Our target is the PTS sugar transporter subunit IIA from Bacillales.

Here is its sequence: MLPLSEEVIRLDADAESPIDAIRIAGNLLVQAGKVELAYVESMVQAFQELGAYFVIAPGIALPHSRPDETVKEVCLSLVRLNQPVVFGHPKNDPVQLVCAIAGVDKKAHIQMLRSLASILSDEAKLNEIMRATTADHVLSTMQHS

And here is the minibinder we start from: METPYERYERQMERQLRFFEREARRRGIKPTPQERRALVFYLKILVFYLDDEEVREFIREFLDELE

Modelled complex:
């Protein structure tokens, strides 16, 4: 099951830049006590060094960094942007859905990624997430297999 | 010199070729939806996992399709 709750879901965010979007998504995890601020800065640094490789499908970004002691538990956030943001990906820009991901070990991380990928590759579920007006609607969509 | 993005895409290509070879060896024909799901997983996993760990994930993915 995805480790997702309403405290890490935001459906009305305005981001001024890719870095702003990454920080919005990462700070939800900080506020939930799941990661330290240093993990968020590591995600920003990974973007600055590697570019938009984590824009994995049209409109969808999964910012992440390698785990270290700044990750307290496996977690993810989900942010829907009011205005799509250009990250610099040659095919998948602009981005409207940003899910920051943090993992503490490979096994639990893989299980989370299987559930997330299954949901985000399901066109009907993705459409529900894109039109949802409440975090509960998003949670119902993402927790239902 | 290869950019970081080009290196990432090369890793992706290597793992997709492994997937296609292994599926053929097992006589499995993944559906288009199953292929899209695998590509989605790999885009994330090649960042976190080394080649052998990704290949093990691919074997487990195919086990579920058999």
């Amino acid at each position: 099951m995805l480790p997702l709750s309403e405290e890490v879901i935001r459906l009305d965010a305005d981001a001024e830049s890719p870095i702003d979007a990454i920080r919005i998504a990462g700070n939800l995890l900080v506020q939930a006590g799941k990661v330290e601020l240093a993990y968020v800065e590591s995600m920003v640094q990974a973007f600055q060094e590697l570019g938009a490789y984590f824009v994995i499908a049209p409109g969808i970004a999964l910012p992440h960094s390698r785990p270290d002691e700044t990750v307290k538990e496996v977690c993810l956030s989900l942010v829907r942007l009011n205005q799509p943001v250009v990250f610099g990906h040659p095919k998948n820009d602009p981005v409207q859905l940003v899910c920051a991901i943090a993992g503490v070990d490979k096994k639990a991380h893989i299980q989370m990624l299987r559930s997330l990928a299954s949901i985000l590759s399901d066109e009907a579920k993705l459409n529900e997430i894109m039109r949802a007006t409440t975090a509960d609607h998003v949670l119902s969509t993402m927790q239902h297999s | 010199m290869e950019t970081p993005y080009e290196r990432y895409e090369r890793q992706m290509e290597r793992q997709l070729r492994f997937f296609e070879r292994e599926a053929r060896r097992r006589g499995i024909k993944p559906t288009p939806q199953e292929r899209r799901a695998l590509v989605f997983y790999l885009k994330i996993l090649v960042f976190y996992l080394d080649d052998e760990e990704v290949r093990e994930f691919i074997r487990e993915f195919l086990d579920e399709l058999e």

Every structure and every effect you will meet is predicted, and none rests on a binding measurement.

We begin in the binder's second helix. After p.Phe47Asn and p.Tyr48Arg, the modelled interface is plausibly about as stable as before. Two aromatic side chains become polar, but the binder cannot be placed reliably on the target with or without them, so we have no contacts to compare. The starting design remains our template, the best design so far and the one we mutate next.

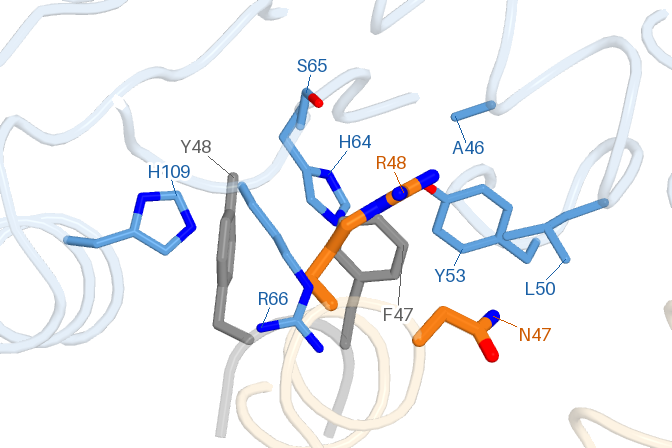
Binder mutations p.Phe47Asn and p.Tyr48Arg with target Tyr53, His64 and Arg66, showing old side chains in gray, new ones in orange and target residues in blue. Dashes in these pictures mark polar contacts in a single prediction; a bond that most other predictions lack is treated as absent in the text.

At the same positions, we compute p.Phe47Tyr with p.Tyr48Asn against the template, and the outcome is flat for binding. This time one ring gains a hydroxyl and the other gives way to a small amide. The placement is still uncertain, and we keep neither mutation.

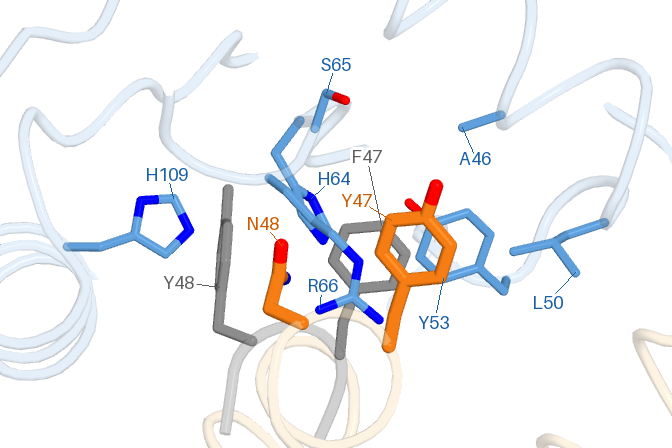
Binder mutations p.Phe47Tyr and p.Tyr48Asn with target Leu50, Tyr53, His64 and His109.

If we give the binder p.Ile44Leu and p.Tyr48Gln, it is predicted to bind much as the template does. Moving a branch in one side chain and putting an amide in another, a turn along the helix, yields no trustworthy pose. The template stays.

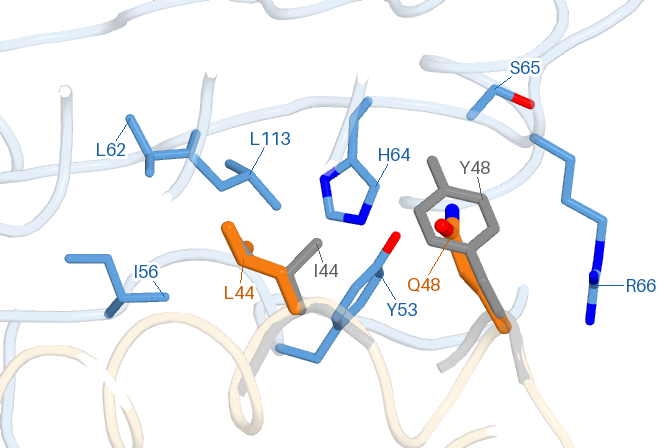
Binder mutations p.Ile44Leu and p.Tyr48Gln with target Ile56, Leu62 and His64, the old binder laid onto the new pose.

Consider p.Phe40Gln with p.Tyr48Phe, a pair that tends to leave predicted binding alone. The second helix loses a ring at one position and a hydroxyl at the other, and again finds no definite seat. Without a pose, a flat result says little about what either position prefers, and we keep the template.

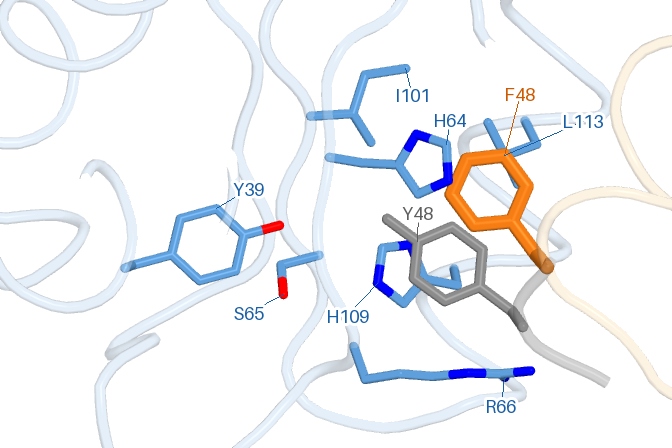
Binder mutation p.Tyr48Phe with target His64, Ser65, His109 and Leu113.

Still on that helix, after p.Ala37Glu and p.Tyr41Thr the modelled interface is plausibly more stable. We go from an uncertain placement to one we can read. Binder Glu37 rests against target Ser118, and binder Thr41 just grazes Leu113, Arg114 and Ala117 on the same target helix. Perhaps the bulky tyrosine kept the helices apart, or perhaps the glutamate suits this polar, positively charged stretch. The mutations arrive together, so we cannot divide the credit. Both enter the template.

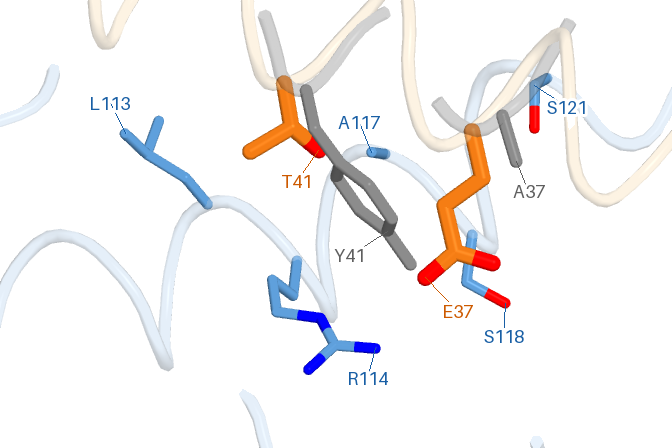
Binder mutations p.Ala37Glu and p.Tyr41Thr with target Leu113, Arg114, Ala117 and Ser118.

Moving to the binder's first helix, we compute p.Tyr8Met against the new template, and binding comes out essentially flat. The tyrosine lies against Tyr53 in a target loop, and so does the methionine. That suggests a flexible, nonpolar chain can stand in for a ring here. With no clear gain, the binder keeps Tyr8.

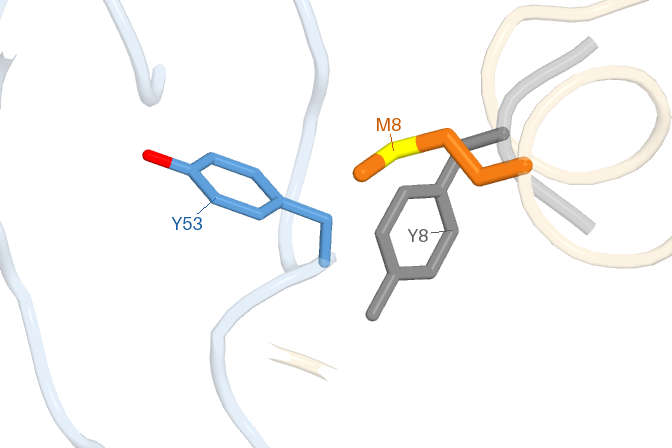
Binder mutation p.Tyr8Met with target Tyr53.

Give the binder p.Tyr8His and p.Phe40Tyr, and it is predicted to bind the target far better. Binder His8 keeps the contact with target Tyr53. At binder position 40, phenylalanine touches target Ile56, Leu62, Ala117 and Leu120, whereas tyrosine holds on to Ile56 and Leu120 and exchanges the others for Ala57 and Ser121. Nearby, binder Gln33 now reaches target Asp122, and binder Arg36 reaches target Ser121 and Glu123.

A ring with a polar tip may suit a hydrophobic patch with a serine at its rim. Neither mutation is tested alone, though, so the gain belongs to the pair, and we carry both forward.

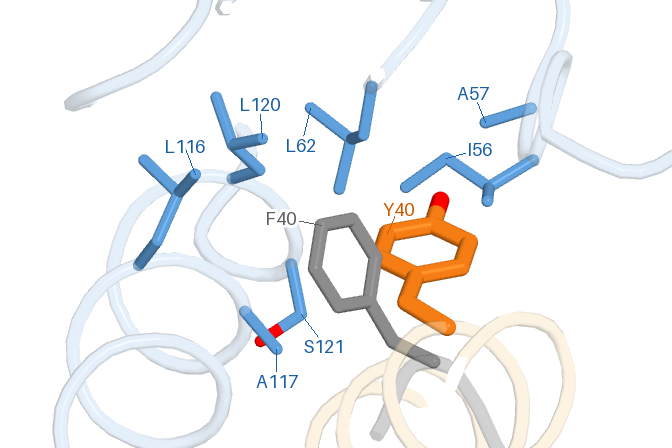
Binder mutation p.Phe40Tyr with target Ile56, Ala57, Leu120 and Ser121.

Now consider p.Tyr48Gln by itself, which improves predicted binding. The binder's tyrosine lies against target His64, Ser65, Arg66 and His109, hydrogen bonding to the Ser65 backbone and to His109. Glutamine keeps only the packing and hydrogen bond with His109, and the backbone of binder Phe47 loses its hydrogen bond to target Arg66.

So the contacts alone do not explain the gain, although a slimmer side chain may fit this polar spot with less strain. Notice that this mutation made no apparent difference earlier, alongside p.Ile44Leu in a binder without a settled pose. Context seems to matter. Gln48 joins the template.

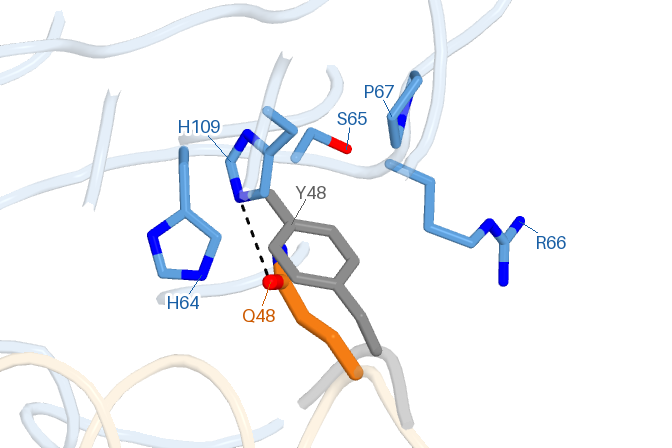
Binder mutation p.Tyr48Gln with target His64, Ser65, Arg66 and His109.

We turn to the start of the second helix. After p.Gln33Tyr, the modelled interface is plausibly much less stable. The glutamine sits against target Ser121 and Asp122. Tyrosine keeps both and adds Ser118, hydrogen bonding to its side chain and backbone. But binder Arg36 loses its salt bridge to target Glu123, and binder Leu49 comes away from target Ile110. The ring's local gains may come at the cost of shifting the whole helix, and we keep Gln33.

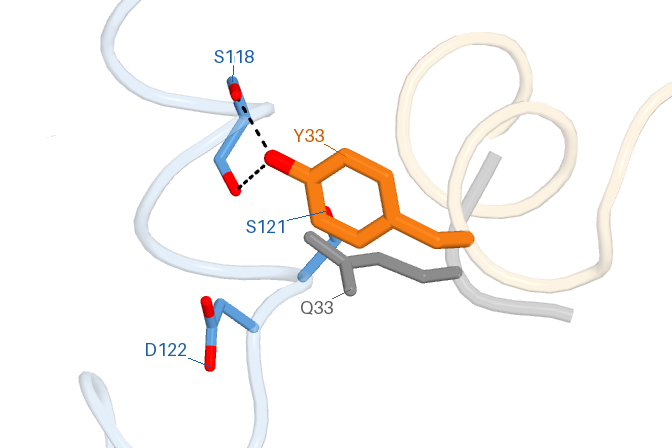
Binder mutation p.Gln33Tyr with target Ser118, Ser121 and Asp122.

Next we compute p.Arg36Ser with p.Phe61Tyr against the template, and the outcome is strongly negative for binding. Binder Arg36 donates a hydrogen bond to the backbone of target Ser121 and pairs with target Glu123. Serine, short and uncharged, only brushes Ser121, and binder Gln33 loses its hold too. In the binder's third helix, either ring at position 61 lies against target Arg114. Losing the arginine is the more obvious explanation, though this step does not isolate it. We take neither mutation.

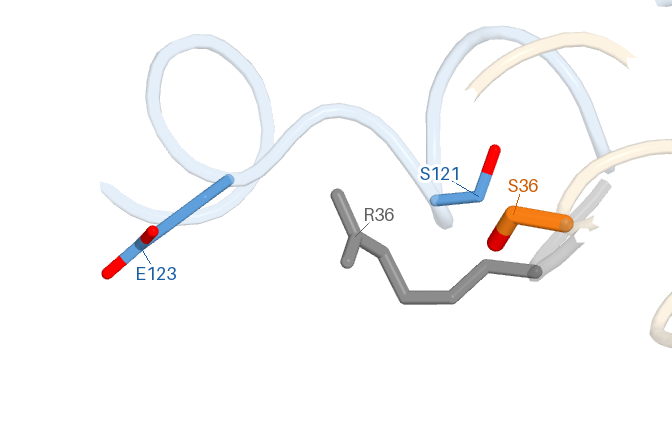
Binder mutation p.Arg36Ser with target Ser121 and Glu123.

If the binder receives p.Tyr40Ser, it is expected to bind far worse. The tyrosine spans from Ile56 and Ala57 in a target loop to Leu120 and Ser121 in a target helix, while serine makes only glancing contact with target Ala117 and Ser121. Farther off, binder Pro4 and His8 lose target Leu50 and Tyr53. Both side chains carry a hydroxyl, so we can infer that the ring's bulk and reach matter. Tyr40 stays.

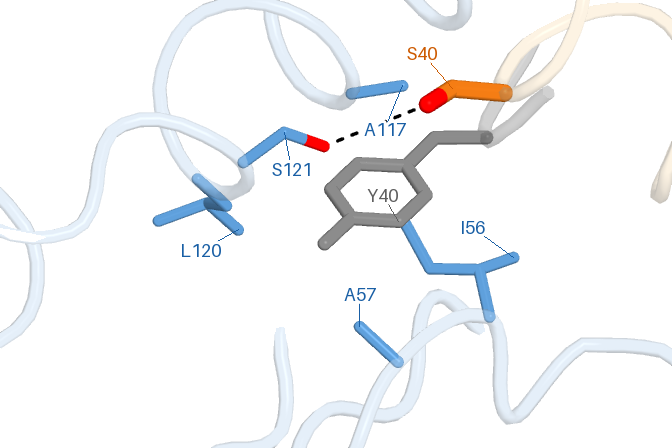
Binder mutation p.Tyr40Ser with target Ile56, Ala57, Leu120 and Ser121.

Consider p.Glu37Pro with p.Gln48Asn, which sharply worsens predicted binding. In the template, binder Glu37 forms a salt bridge with target Arg114 and lies along Ala117 and Ser118. Proline touches target Ser118 and Ser121, but it has no charge, and it tends to disturb helices. The shorter amide at binder position 48 leaves target His109 and hydrogen bonds to His64, while its backbone bonds to target Arg66. Either mutation could be responsible, and both are dropped.

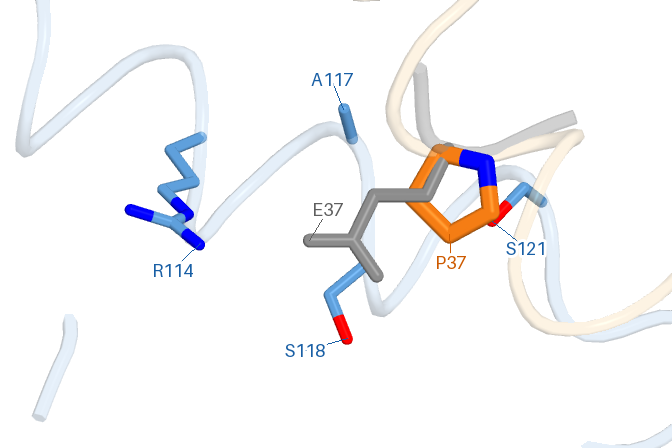
Binder mutation p.Glu37Pro with target Arg114, Ala117, Ser118 and Ser121.

After p.Tyr40Lys and p.Leu49Gly, the modelled interface is plausibly far less stable. In fact, the binder no longer has a dependable pose. Lysine puts a charge where the ring covered target Ile56 and Leu120. Glycine removes the side chain that, from the loop after the binder's second helix, leans on target Lys106 and Ile110. Either could undermine the hydrophobic packing, and the template is unchanged.

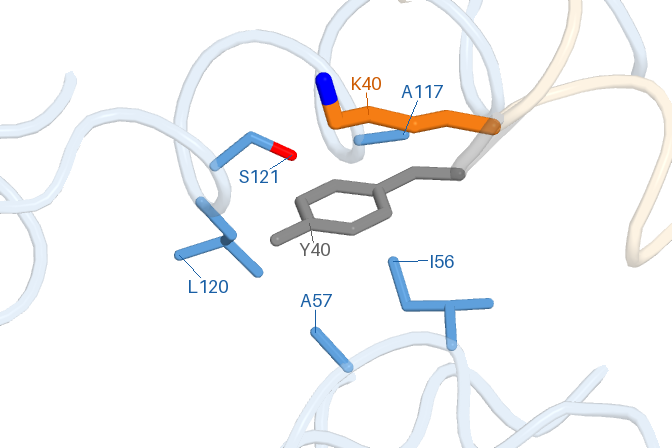
Binder mutation p.Tyr40Lys with target Ile56, Ala57, Leu120 and Ser121.

We compute p.Glu37Asp with p.Glu53Asp against the template, and binding comes out far weaker. Each acid keeps its charge and becomes one carbon shorter. In the binder's third helix, Asp53 still pairs with target Lys106. Binder Asp37, however, loses the salt bridge to target Arg114 and hydrogen bonds to target Ser121, while binder Gln33 and His8 lose contacts. This hints that position 37 needs reach as well as charge, though the two mutations are not separated. We keep both glutamates.

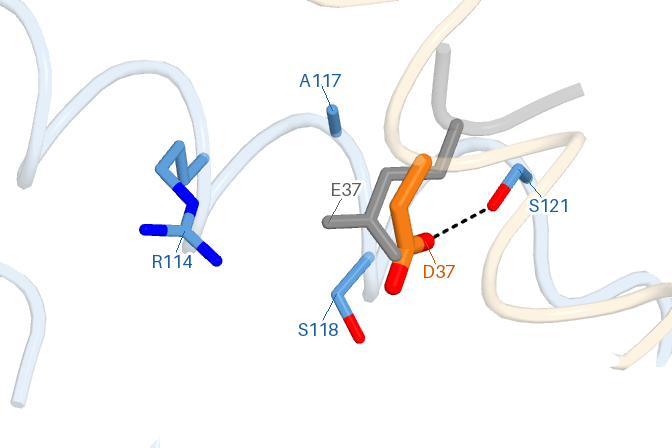
Binder mutation p.Glu37Asp with target Arg114, Ser118 and Ser121.

With p.Leu49Val alone, the binder is predicted to bind much worse. Leucine reaches target Lys106 and Ile110, and with valine we lose any reliable placement. Being hydrophobic is apparently not enough. Valine is shorter and branches next to the backbone, so it may miss that surface or reshape the binder's loop, but without a pose we cannot say which. Leu49 stays.

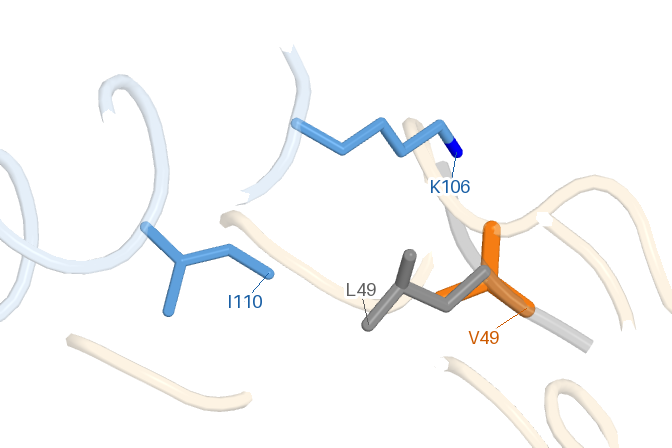
Binder mutation p.Leu49Val with target Lys106 and Ile110.

Consider p.Glu37Leu with p.Phe61Gln, which greatly weakens predicted binding. Binder Leu37 preserves the packing on target Ala117 and Ser118 but cannot form the salt bridge to Arg114. Binder Gln61 still touches that arginine and adds a hydrogen bond, evidently without making up the loss. Binder Arg36 also loses its bond to the backbone of target Ser121. Each replacement of Glu37 we have seen breaks its salt bridge and fares badly, though always alongside another mutation. The template stands.

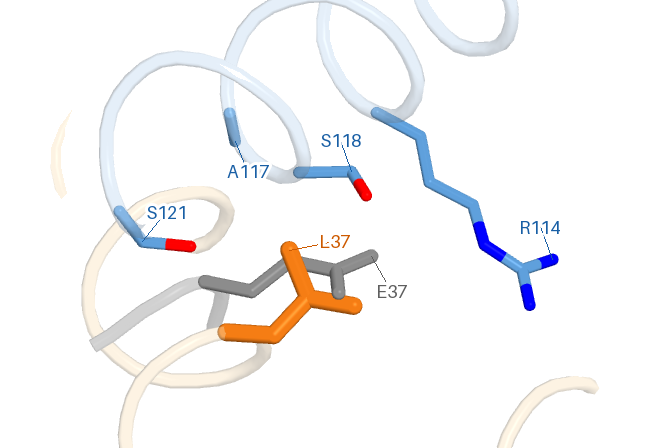
Binder mutation p.Glu37Leu with target Arg114, Ala117 and Ser118.

After p.Gln33Met and p.Glu64Lys, the modelled interface is plausibly much less stable. Methionine sits against target Ser121 and Asp122, as glutamine does. In the binder's third helix, however, the salt bridge from Glu64 to target Arg114 gives way to two positive charges close together. Repulsion is the natural suspect, although losing the polar amide at binder position 33 may contribute. We adopt neither.

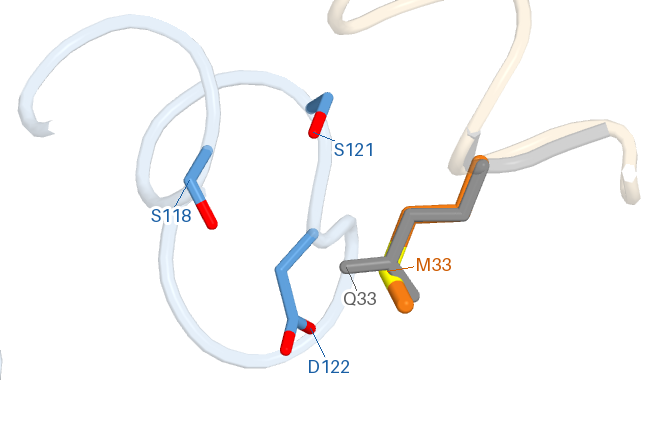
Binder mutation p.Gln33Met with target Ser118, Ser121 and Asp122.

Our best design, then, carries p.Tyr8His, p.Ala37Glu, p.Phe40Tyr, p.Tyr41Thr and p.Tyr48Gln. It has a confidently modelled interface and is predicted to bind far better than the starting design.

Here is its sequence: METPYERHERQMERQLRFFEREARRRGIKPTPQERRELVYTLKILVFQLDDEEVREFIREFLDELE

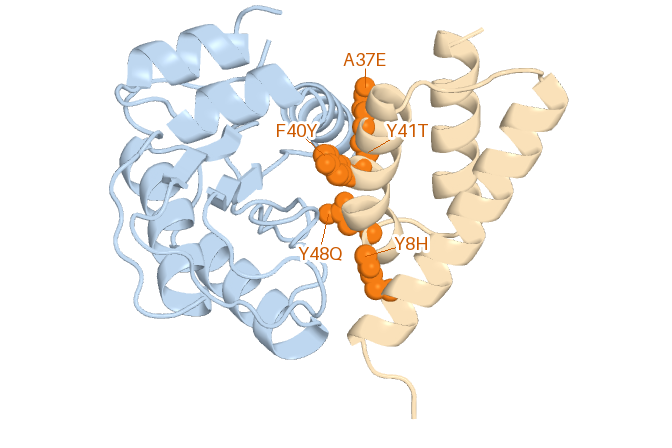
The whole final complex, with the target in pale blue, the binder in pale orange and the side chains that differ from the start as orange spheres.

So what does this target want? The predictions favor a helix laid across a hydrophobic centre, with matching charges around it. Binder position 40 needs a large ring, here tyrosine, over target Ile56 and Leu120, and position 49 favors leucine against target Lys106 and Ile110. Between them, binder Ile44 lies on target Phe54, Ile56, Leu62 and Leu113, and binder Leu45 on Ile110 and Leu113, though neither is tested alone. Compact Thr41 and, facing target His109, the amide of Gln48 complete that stretch.

Around the centre, the models favor glutamates at binder positions 37 and 64 for target Arg114, an acid at 53 for target Lys106, and arginine at 36 for target Glu123 and the Ser121 backbone. Much of that evidence comes from paired mutations. Glutamine is the favored residue at binder position 33, while position 8, against target Tyr53, looks more tolerant.

The predictions argue against shrinking binder residues 40 or 49, putting tyrosine at 33, shortening or neutralizing the charges at 36 and 37, and bringing a positive charge up to target Arg114. They also caution against judging a mutation by its own contacts, since new ones can come with losses elsewhere along the interface.